The target is a nucleotidyltransferase domain protein from Carboxydothermus.

Target sequence: MVPYSEKDIIEQREWLKKRQKRQEEEQKILREEALSKAQEIAEFIREKYGVKDVYLFGSLADENAFFTPISDIDIFIAGKIEGSFFKLVAECVDLAVPFQVHIVLEEDAPASLVEKVYREGKKL

Starting nanobody, numbered sequentially: QVQLVESGGGLVQAGDSLRLACAASGITISNYDMGWFRQAPGKEREYIARINKVIGYPYYADSVKGRYTISRDNAKNTAYLQMNSLKPEDTANYYCAANSKNLGSKDESYYDYWGQGTQVTVSS

A model of the two together, with the target as the first chain:
């Protein structure tokens, strides 16, 4: 086993720091793209389904949470919709590509989730 | 090789209507979010409308909502902007753009291809 020199150890640490900074920037870009998609979806829901308020929750609503390529865009719809929820979900799934989306109606949500969304959710 | 060509601009009176067309070659427009932007003299380019490629849902800037209608004809590979109740404030160079990304389409940086523009002048 050949021991690393002090110069080799320093170069490896700098390489790892550079890789970490690149990964952080990629996650920031991904999060910004997901937020833009969430706004597009919210606008669609409000206009086509007659909803006043749409909220973001989950990891995308929390600036300190990781948002990864497999994370959902978590959408909470306040109040009732005009029309079919099944159709709404299908359209939002299509709009969300390449992201995954999770749609929750207030009337179907557990009370604890409703309380958390109104406390910590991000209005879109 | 990709080319977007706007047409239908001109000089009109306040209250008139115009229909702009954006003929595409080198791409199939059904694979793109198509958008319209405008730039008045001395101002930054402004988003005005887009149509989602997947579900075909139109979105509008508040400044034109209710007066403008975006549409597309996939068979003719052409996008359209119907502009009604024109105002002097609508005077601008109008640009068609195509966005291949499945991301929010208000930000002009997401559009890959741009036309050269067509001038619309609305006199009082």
């Amino acid at each position: 086993m050949v021991p690393y020199s002090e110069k080799d150890i320093i170069e490896q640490r700098e390489w790892l720091k550079k890789r970490q900074k690149r990964q952080e920037e990629e996650q920031k870009i991904l999060r910004e793209e997901a937020l833009s998609k969430a706004q597009e979806i919210a606008e669609f829901i409000r206009e086509k389904y007659g909803v006043k308020d749409v909220y973001l929750f989950g990891s995308l609503a929390d600036e300190n949470a990781f948002f990864t390529p497999i994370s959902d865009i978590d959408i909470f719809i306040a109040g009732k919709i005009e029309g079919s929820f099944f159709k709404l979900v299908a359209e939002c799934v299509d709009l969300a590509v390449p992201f995954q989306v999770h749609i929750v109606l207030e009337e179907d949500a557990p009370a604890s989730l409703v309380e958390k969304v109104y406390r910590e959710g991000k209005k879109l | 090789q990709v080319q977007l060509v706007e047409s239908g601009g001109g000089l009109v009176q306040a209250g008139d209507s115009l229909r702009l067309a954006c003929a595409a070659s080198g791409i199939t427009i059904s694979n793109y979010d198509m958008g319209w932007f405008r730039q008045a003299p001395g101002k930054e380019r402004e988003y005005i409308a887009r149509i989602n490629k997947v579900i075909g849902y139109p979105y509008y800037a508040d400044s034109v909502k209710g007066r403008y209608t975006i549409s597309r004809d996939n068979a003719k590979n052409t996008a359209y902007l119907q502009m009604n109740s024109l105002k002097p404030e609508d005077t601008a160079n109008y640009y068609c753009a195509a966005n291949s990304k499945n991301l929010g389409s208000k930000d002009e940086s997401y559009y890959d291809y741009w036309g050269q523009g067509t001038q619309v002048t609305v006199s009082s």

All structures and binding outcomes described here are computed rather than measured.

## Mutant 1

With arginines in place of Tyr57 (CDR2) and Lys106 (CDR3), the nanobody is predicted to bind worse. Tyr57 rests against target Phe44 and hydrogen-bonds to Glu47, whereas Lys106 has no stable contact. The mutant cannot be placed reliably, so its own contacts are unknown.

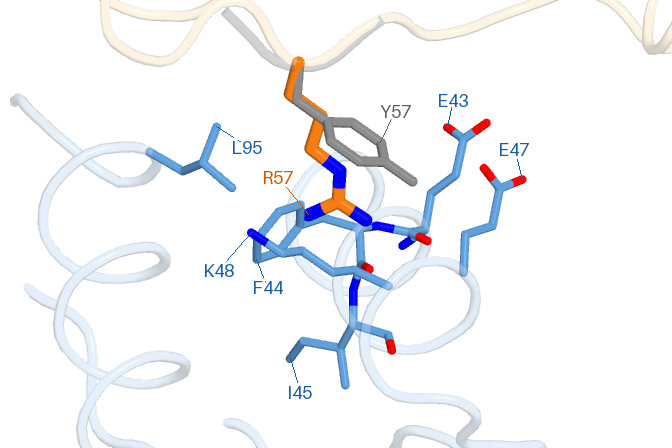
Arginine (orange) in place of Tyr57 (gray), overlaid on the parent pose near target Phe44 and Glu47 (blue). Dashes in these pictures mark polar contacts in a single prediction; the description keeps to bonds found in a majority of the models.

## Mutant 2

Glutamate in place of Arg50, arginine in place of Tyr59 (both CDR2) and asparagine in place of Tyr110 (CDR3) are together predicted to impair binding. No reliable pose emerges. Tyr59's packing against target Glu40 and Glu43 may be missed, and those acids could repel a glutamate at position 50.

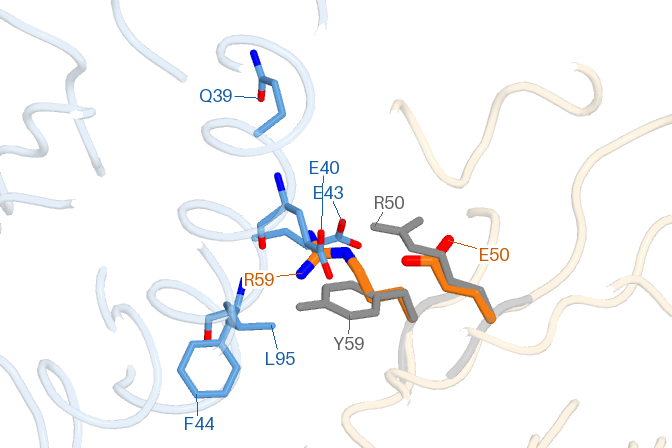
Glu50 and Arg59 overlaid on the parent pose near target Glu40 and Glu43.

## Mutant 3

This mutant has arginine in place of Val54 (CDR2), glycine in place of Asn102 and glutamate in place of Lys106 (both CDR3), and is predicted to bind worse. In the parent sequence, Val54 contacts target Asp94 and the Asn102 backbone hydrogen-bonds to target Lys37. The mutant's placement is too uncertain to reveal a cause.

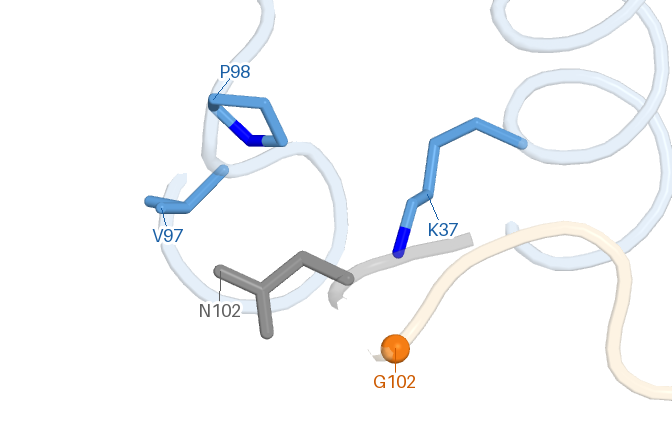
Glycine in place of Asn102, with target Lys37, Val97 and Pro98.

## Mutant 4

Arginine in place of Tyr57, on its own, is predicted to impair binding. The pose is again unresolved. Although arginine could in principle pair with target Glu47, it probably substitutes poorly for an aromatic ring against Phe44.

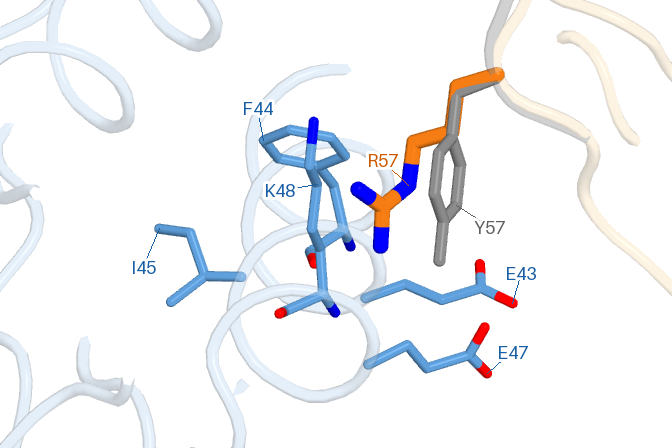
Arg57 overlaid on the parent pose near target Phe44, Glu47 and Lys48.

## Mutant 5

Alanine in place of Asp33 (CDR1), arginine in place of Tyr57 and glycine in place of Asn102 give a nanobody predicted to bind worse. Alanine removes a negative charge near target Glu40, but no dependable pose results. Arg57, unfavorable alone, could account for the outcome.

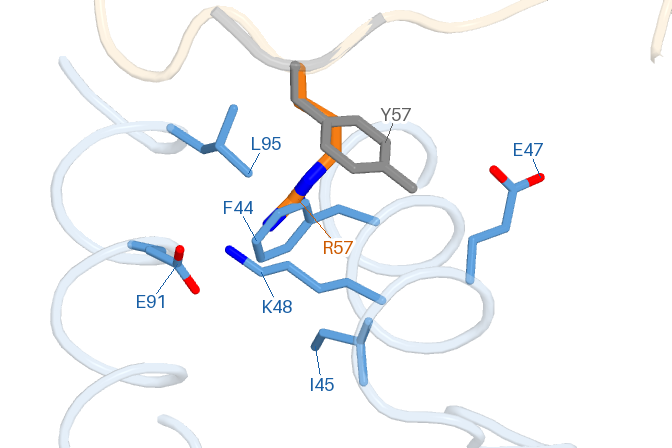
Arg57 overlaid on the parent pose near target Phe44, Glu47 and Leu95.

## Mutant 6

Phenylalanine in place of Tyr57 and histidine in place of Ser105 (CDR3) are predicted to improve binding greatly. Phe57 gives up the hydrogen bond to target Glu47 but packs against both that residue and Phe44, suggesting that the ring matters more than the hydroxyl. His105 grazes target Lys37 and Glu40, where serine had no stable contact.

Elsewhere, Arg50 gains a salt bridge to target Glu40, Ile55 reaches Glu91, and Tyr110 hydrogen-bonds to Glu33. Neither edit can be credited separately, and both enter the parent sequence.

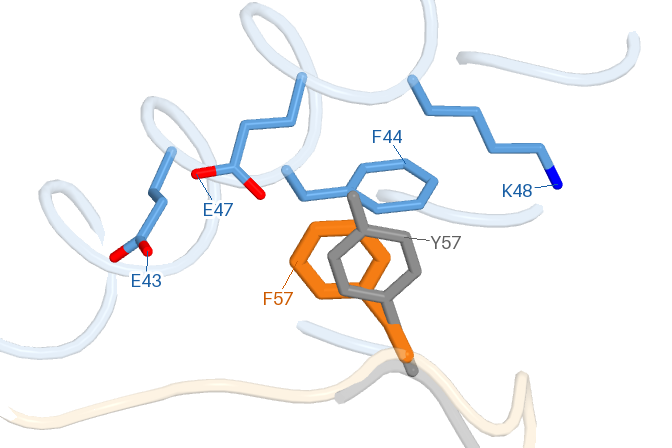
Phenylalanine in place of Tyr57, with target Phe44 and Glu47.

## Mutant 7

With asparagine in place of Arg50, tyrosine in place of Asn52 (CDR2) and leucine in place of Asn102, the nanobody is predicted to bind much worse. It has no trustworthy pose. Asparagine cannot keep the salt bridge to target Glu40, and the bulkier replacements may crowd target Leu95 and Val97, which the original asparagines contact.

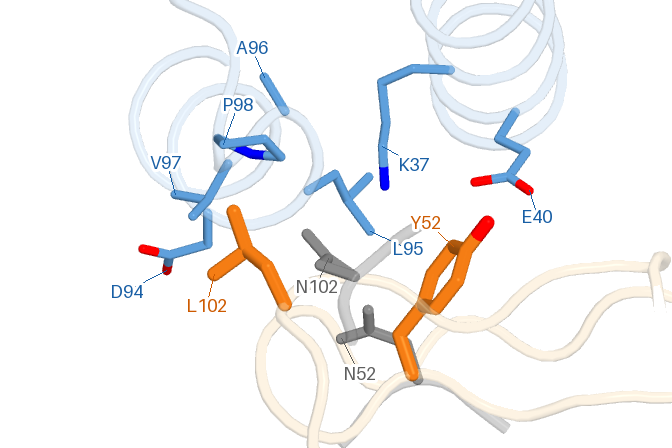
Tyr52 and Leu102 overlaid on the parent pose near target Lys37, Leu95 and Val97.

## Mutant 8

Histidine in place of Val54, phenylalanine in place of Tyr59 and glycine in place of Asn102 are jointly predicted to improve binding. His54 keeps the contact with target Asp94. Phe59 loses a hydrogen bond to the target Glu40 backbone, but still lies against Glu40 and Glu43 and adds Leu95, a suitable partner for a nonpolar ring.

Gly102 gives up packing against target Val97 but retains the bond to Lys37, which uses only the binder's backbone. All three edits join the parent sequence.

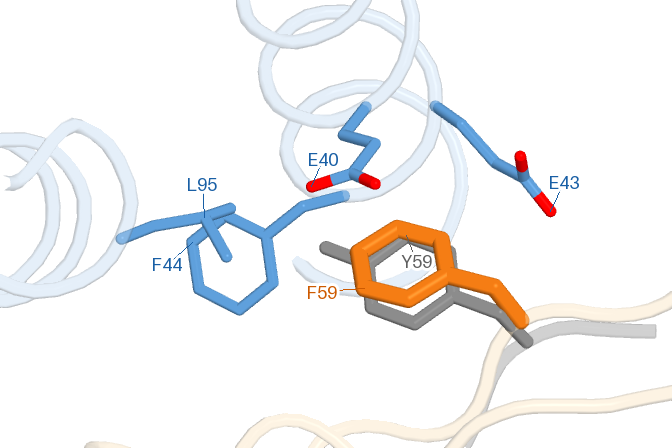
Phenylalanine in place of Tyr59, with target Glu40, Glu43 and Leu95.

## Mutant 9

Serine in place of Leu103 (CDR3) is predicted to impair binding severely. Leucine packs against target Glu33, Lys37 and Pro98, whereas serine contacts Leu95 and hydrogen-bonds to its backbone, with a main-chain bond to Lys37. The salt bridge from framework Lys65 to target Glu47 also disappears, along with some CDR2 packing. The new polar bonds apparently cannot replace leucine's nonpolar bulk.

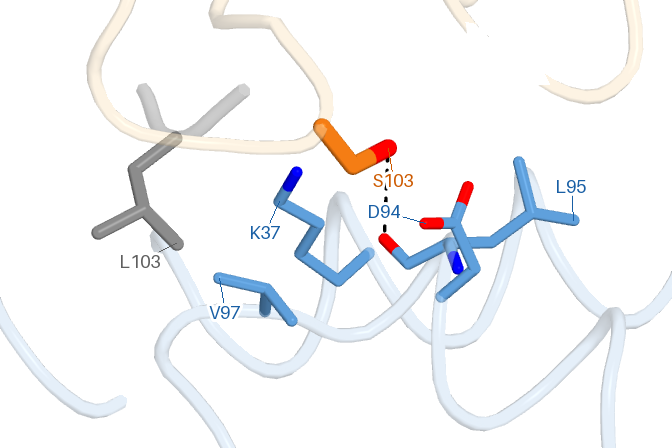
Serine in place of Leu103 near target Lys37 and Leu95, with the parent overlaid on the new pose.

## Mutant 10

With lysine in place of Arg50, the nanobody is predicted to bind better. Lysine preserves the salt bridge to target Glu40 and also packs against that residue, so the slimmer cation may fit more comfortably. Asn52 gains a hydrogen bond to target Glu40 as His105 loses one, and Phe57 reaches target Lys48. Some other contacts lapse and Asp33 now lies close to the like-charged Glu40, but the net result carries Lys50 into the parent sequence.

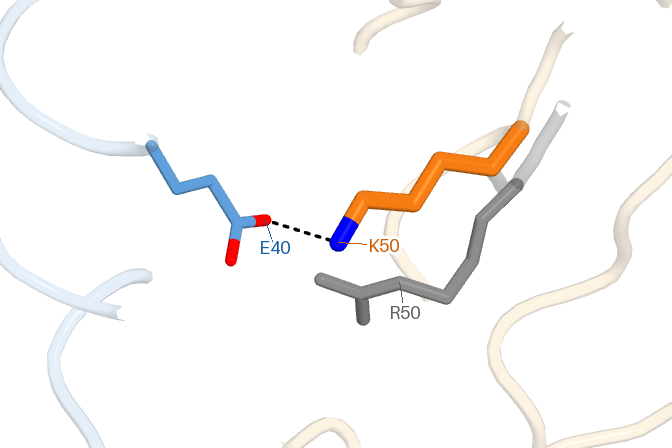
Lysine in place of Arg50, with target Glu40.

## Mutant 11

Tyrosines in place of Phe57 and Phe59, with serine in place of His105, are predicted to impair binding sharply. These reversions restore hydrogen bonds to target Glu47 and the Glu40 backbone, but Tyr57 no longer packs against Glu47 or Lys48, nor Tyr59 against Phe44. Ser105 loses histidine's bonds to target Ser36 and Glu43 and only brushes Glu40. The added hydroxyls seem poor compensation for these combined losses.

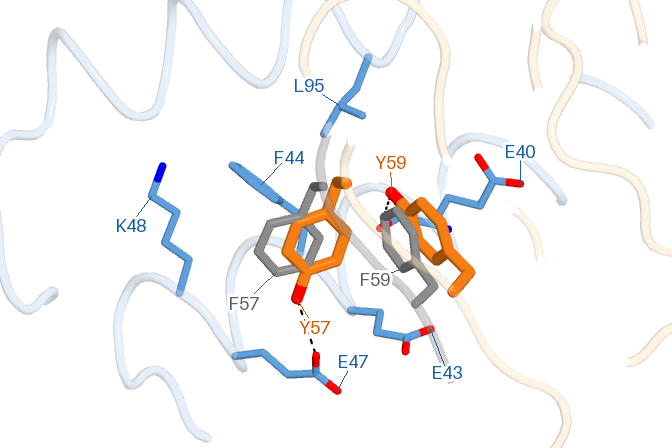
Tyrosines in place of Phe57 and Phe59, with target Glu40, Phe44 and Glu47.

## Mutant 12

A mutant with phenylalanine in place of Ile55 (CDR2), leucine in place of Phe57 and isoleucine in place of Tyr110 is predicted to bind far worse. Its pose is indeterminate. Ile55 sits among target Phe44, Glu91, Asp94 and Leu95, where a ring may be too large. The other edits remove the rings facing target Phe44 and Glu33.

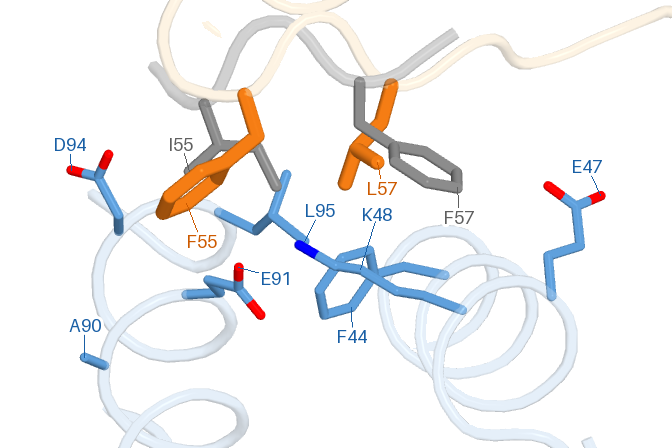
Phe55 and Leu57 in place of isoleucine and phenylalanine, with target Phe44, Glu91 and Leu95.

## Mutant 13

Methionine in place of Gly104 (CDR3) is predicted to leave binding about the same. It trades a backbone hydrogen bond to target Ser36 for packing against Glu33. Asn52 and His105 lose hydrogen bonds, while Phe59 gains target Leu95 and Lys65 pairs with Glu43. These changes appear to cancel, and the parent sequence keeps glycine.

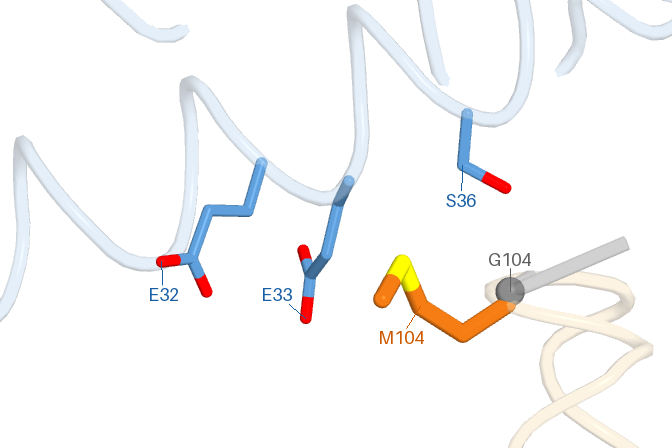
Methionine in place of Gly104, with target Glu33 and Ser36.

## Mutant 14

Three CDR3 edits, glutamate in place of Gly104, leucine in place of Lys106 and phenylalanine in place of Tyr110, are predicted to impair binding substantially. The pose shifts, with Glu104 pairing with target Lys37 but approaching the like-charged Glu40. Leu106 forfeits the salt bridge that Lys106 makes to target Glu43 in this parent, and Phe110 stays against Glu33 without the hydrogen bond. Together, these changes probably suit the acidic surface less well.

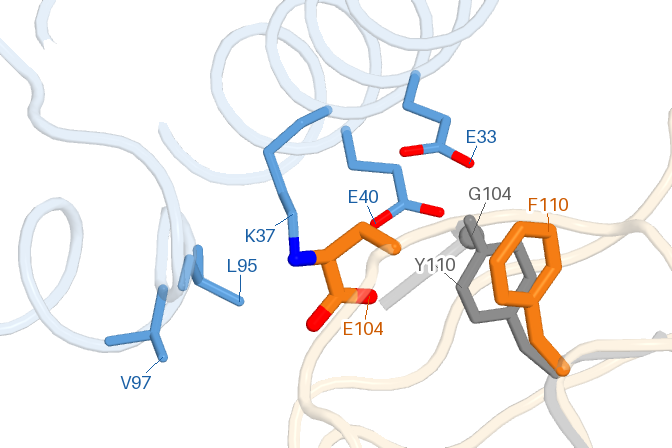
Glu104 and Phe110 near target Glu33, Lys37 and Glu40, with the parent overlaid on the new pose.

## Mutant 15

The nanobody is predicted to bind much worse with isoleucine in place of Phe57, histidine in place of Phe59 and arginine in place of His105. No convincing pose is found. Both phenylalanines contact target Phe44, and His105 links to Ser36, Glu40 and Glu43, so any of the edits could be responsible.

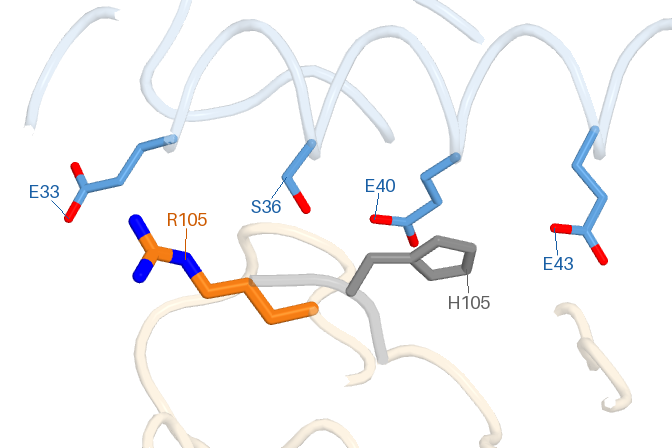
Arg105 overlaid on the parent pose near target Ser36, Glu40 and Glu43.

## Mutant 16

Valine in place of Asp33 and tryptophan in place of Phe57 are predicted to impair binding considerably. Valine removes the like charge near target Glu40 but makes no lasting contact. Trp57 keeps target Phe44 and Lys48 but loses Glu47, while Asn52, His54 and Ile55 each lose a contact. The larger ring may unsettle CDR2, although the valine could also contribute.

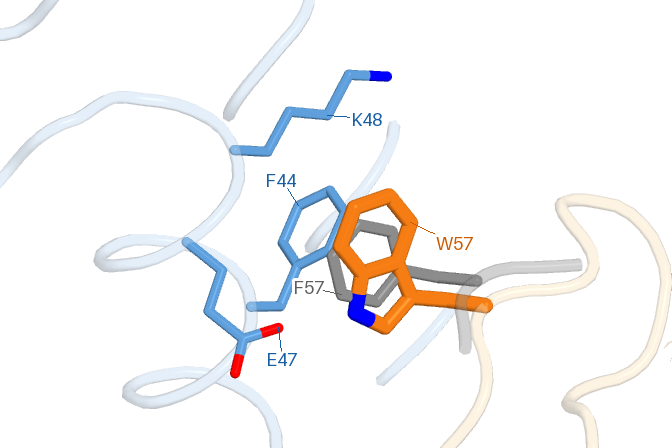
Tryptophan in place of Phe57, with target Phe44, Glu47 and Lys48.

## Final design and target preferences

Mutant 10 is the best overall and is predicted to bind far better than the starting nanobody, with a confidently modelled interface. It carries Lys50, His54, Phe57, Phe59, Gly102 and His105.

Final sequence: QVQLVESGGGLVQAGDSLRLACAASGITISNYDMGWFRQAPGKEREYIAKINKHIGFPFYADSVKGRYTISRDNAKNTAYLQMNSLKPEDTANYYCAANSKGLGHKDESYYDYWGQGTQVTVSS

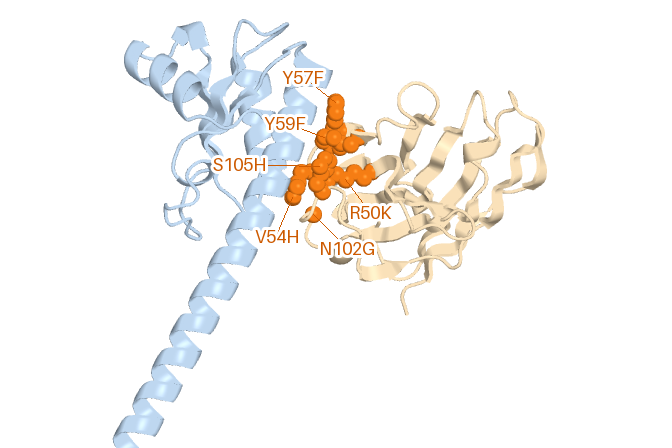
The final complex, with the target pale blue, the nanobody pale orange and the changed side chains as orange spheres.

The predictions favor nonpolar CDR2 side chains around target Phe44 and Leu95, with isoleucine at binder position 55 and phenylalanines at 57 and 59. For the target's acidic residues, they favor lysine at binder position 50, facing Glu40. The best design also has His54 against target Asp94, His105 and Lys106 toward Glu43, and Tyr110 toward Glu33, although these positions were changed only in combinations.

In CDR3, the predictions favor the nonpolar bulk of Leu103, while glycines at 102 and 104 suffice for backbone bonds to target Lys37 and Ser36. The clearest choices to avoid are arginine at 57 and serine at 103. Grouped edits also argue against other replacements for Phe57, removing the positive charge at 50, and trading packing for extra hydrogen bonds.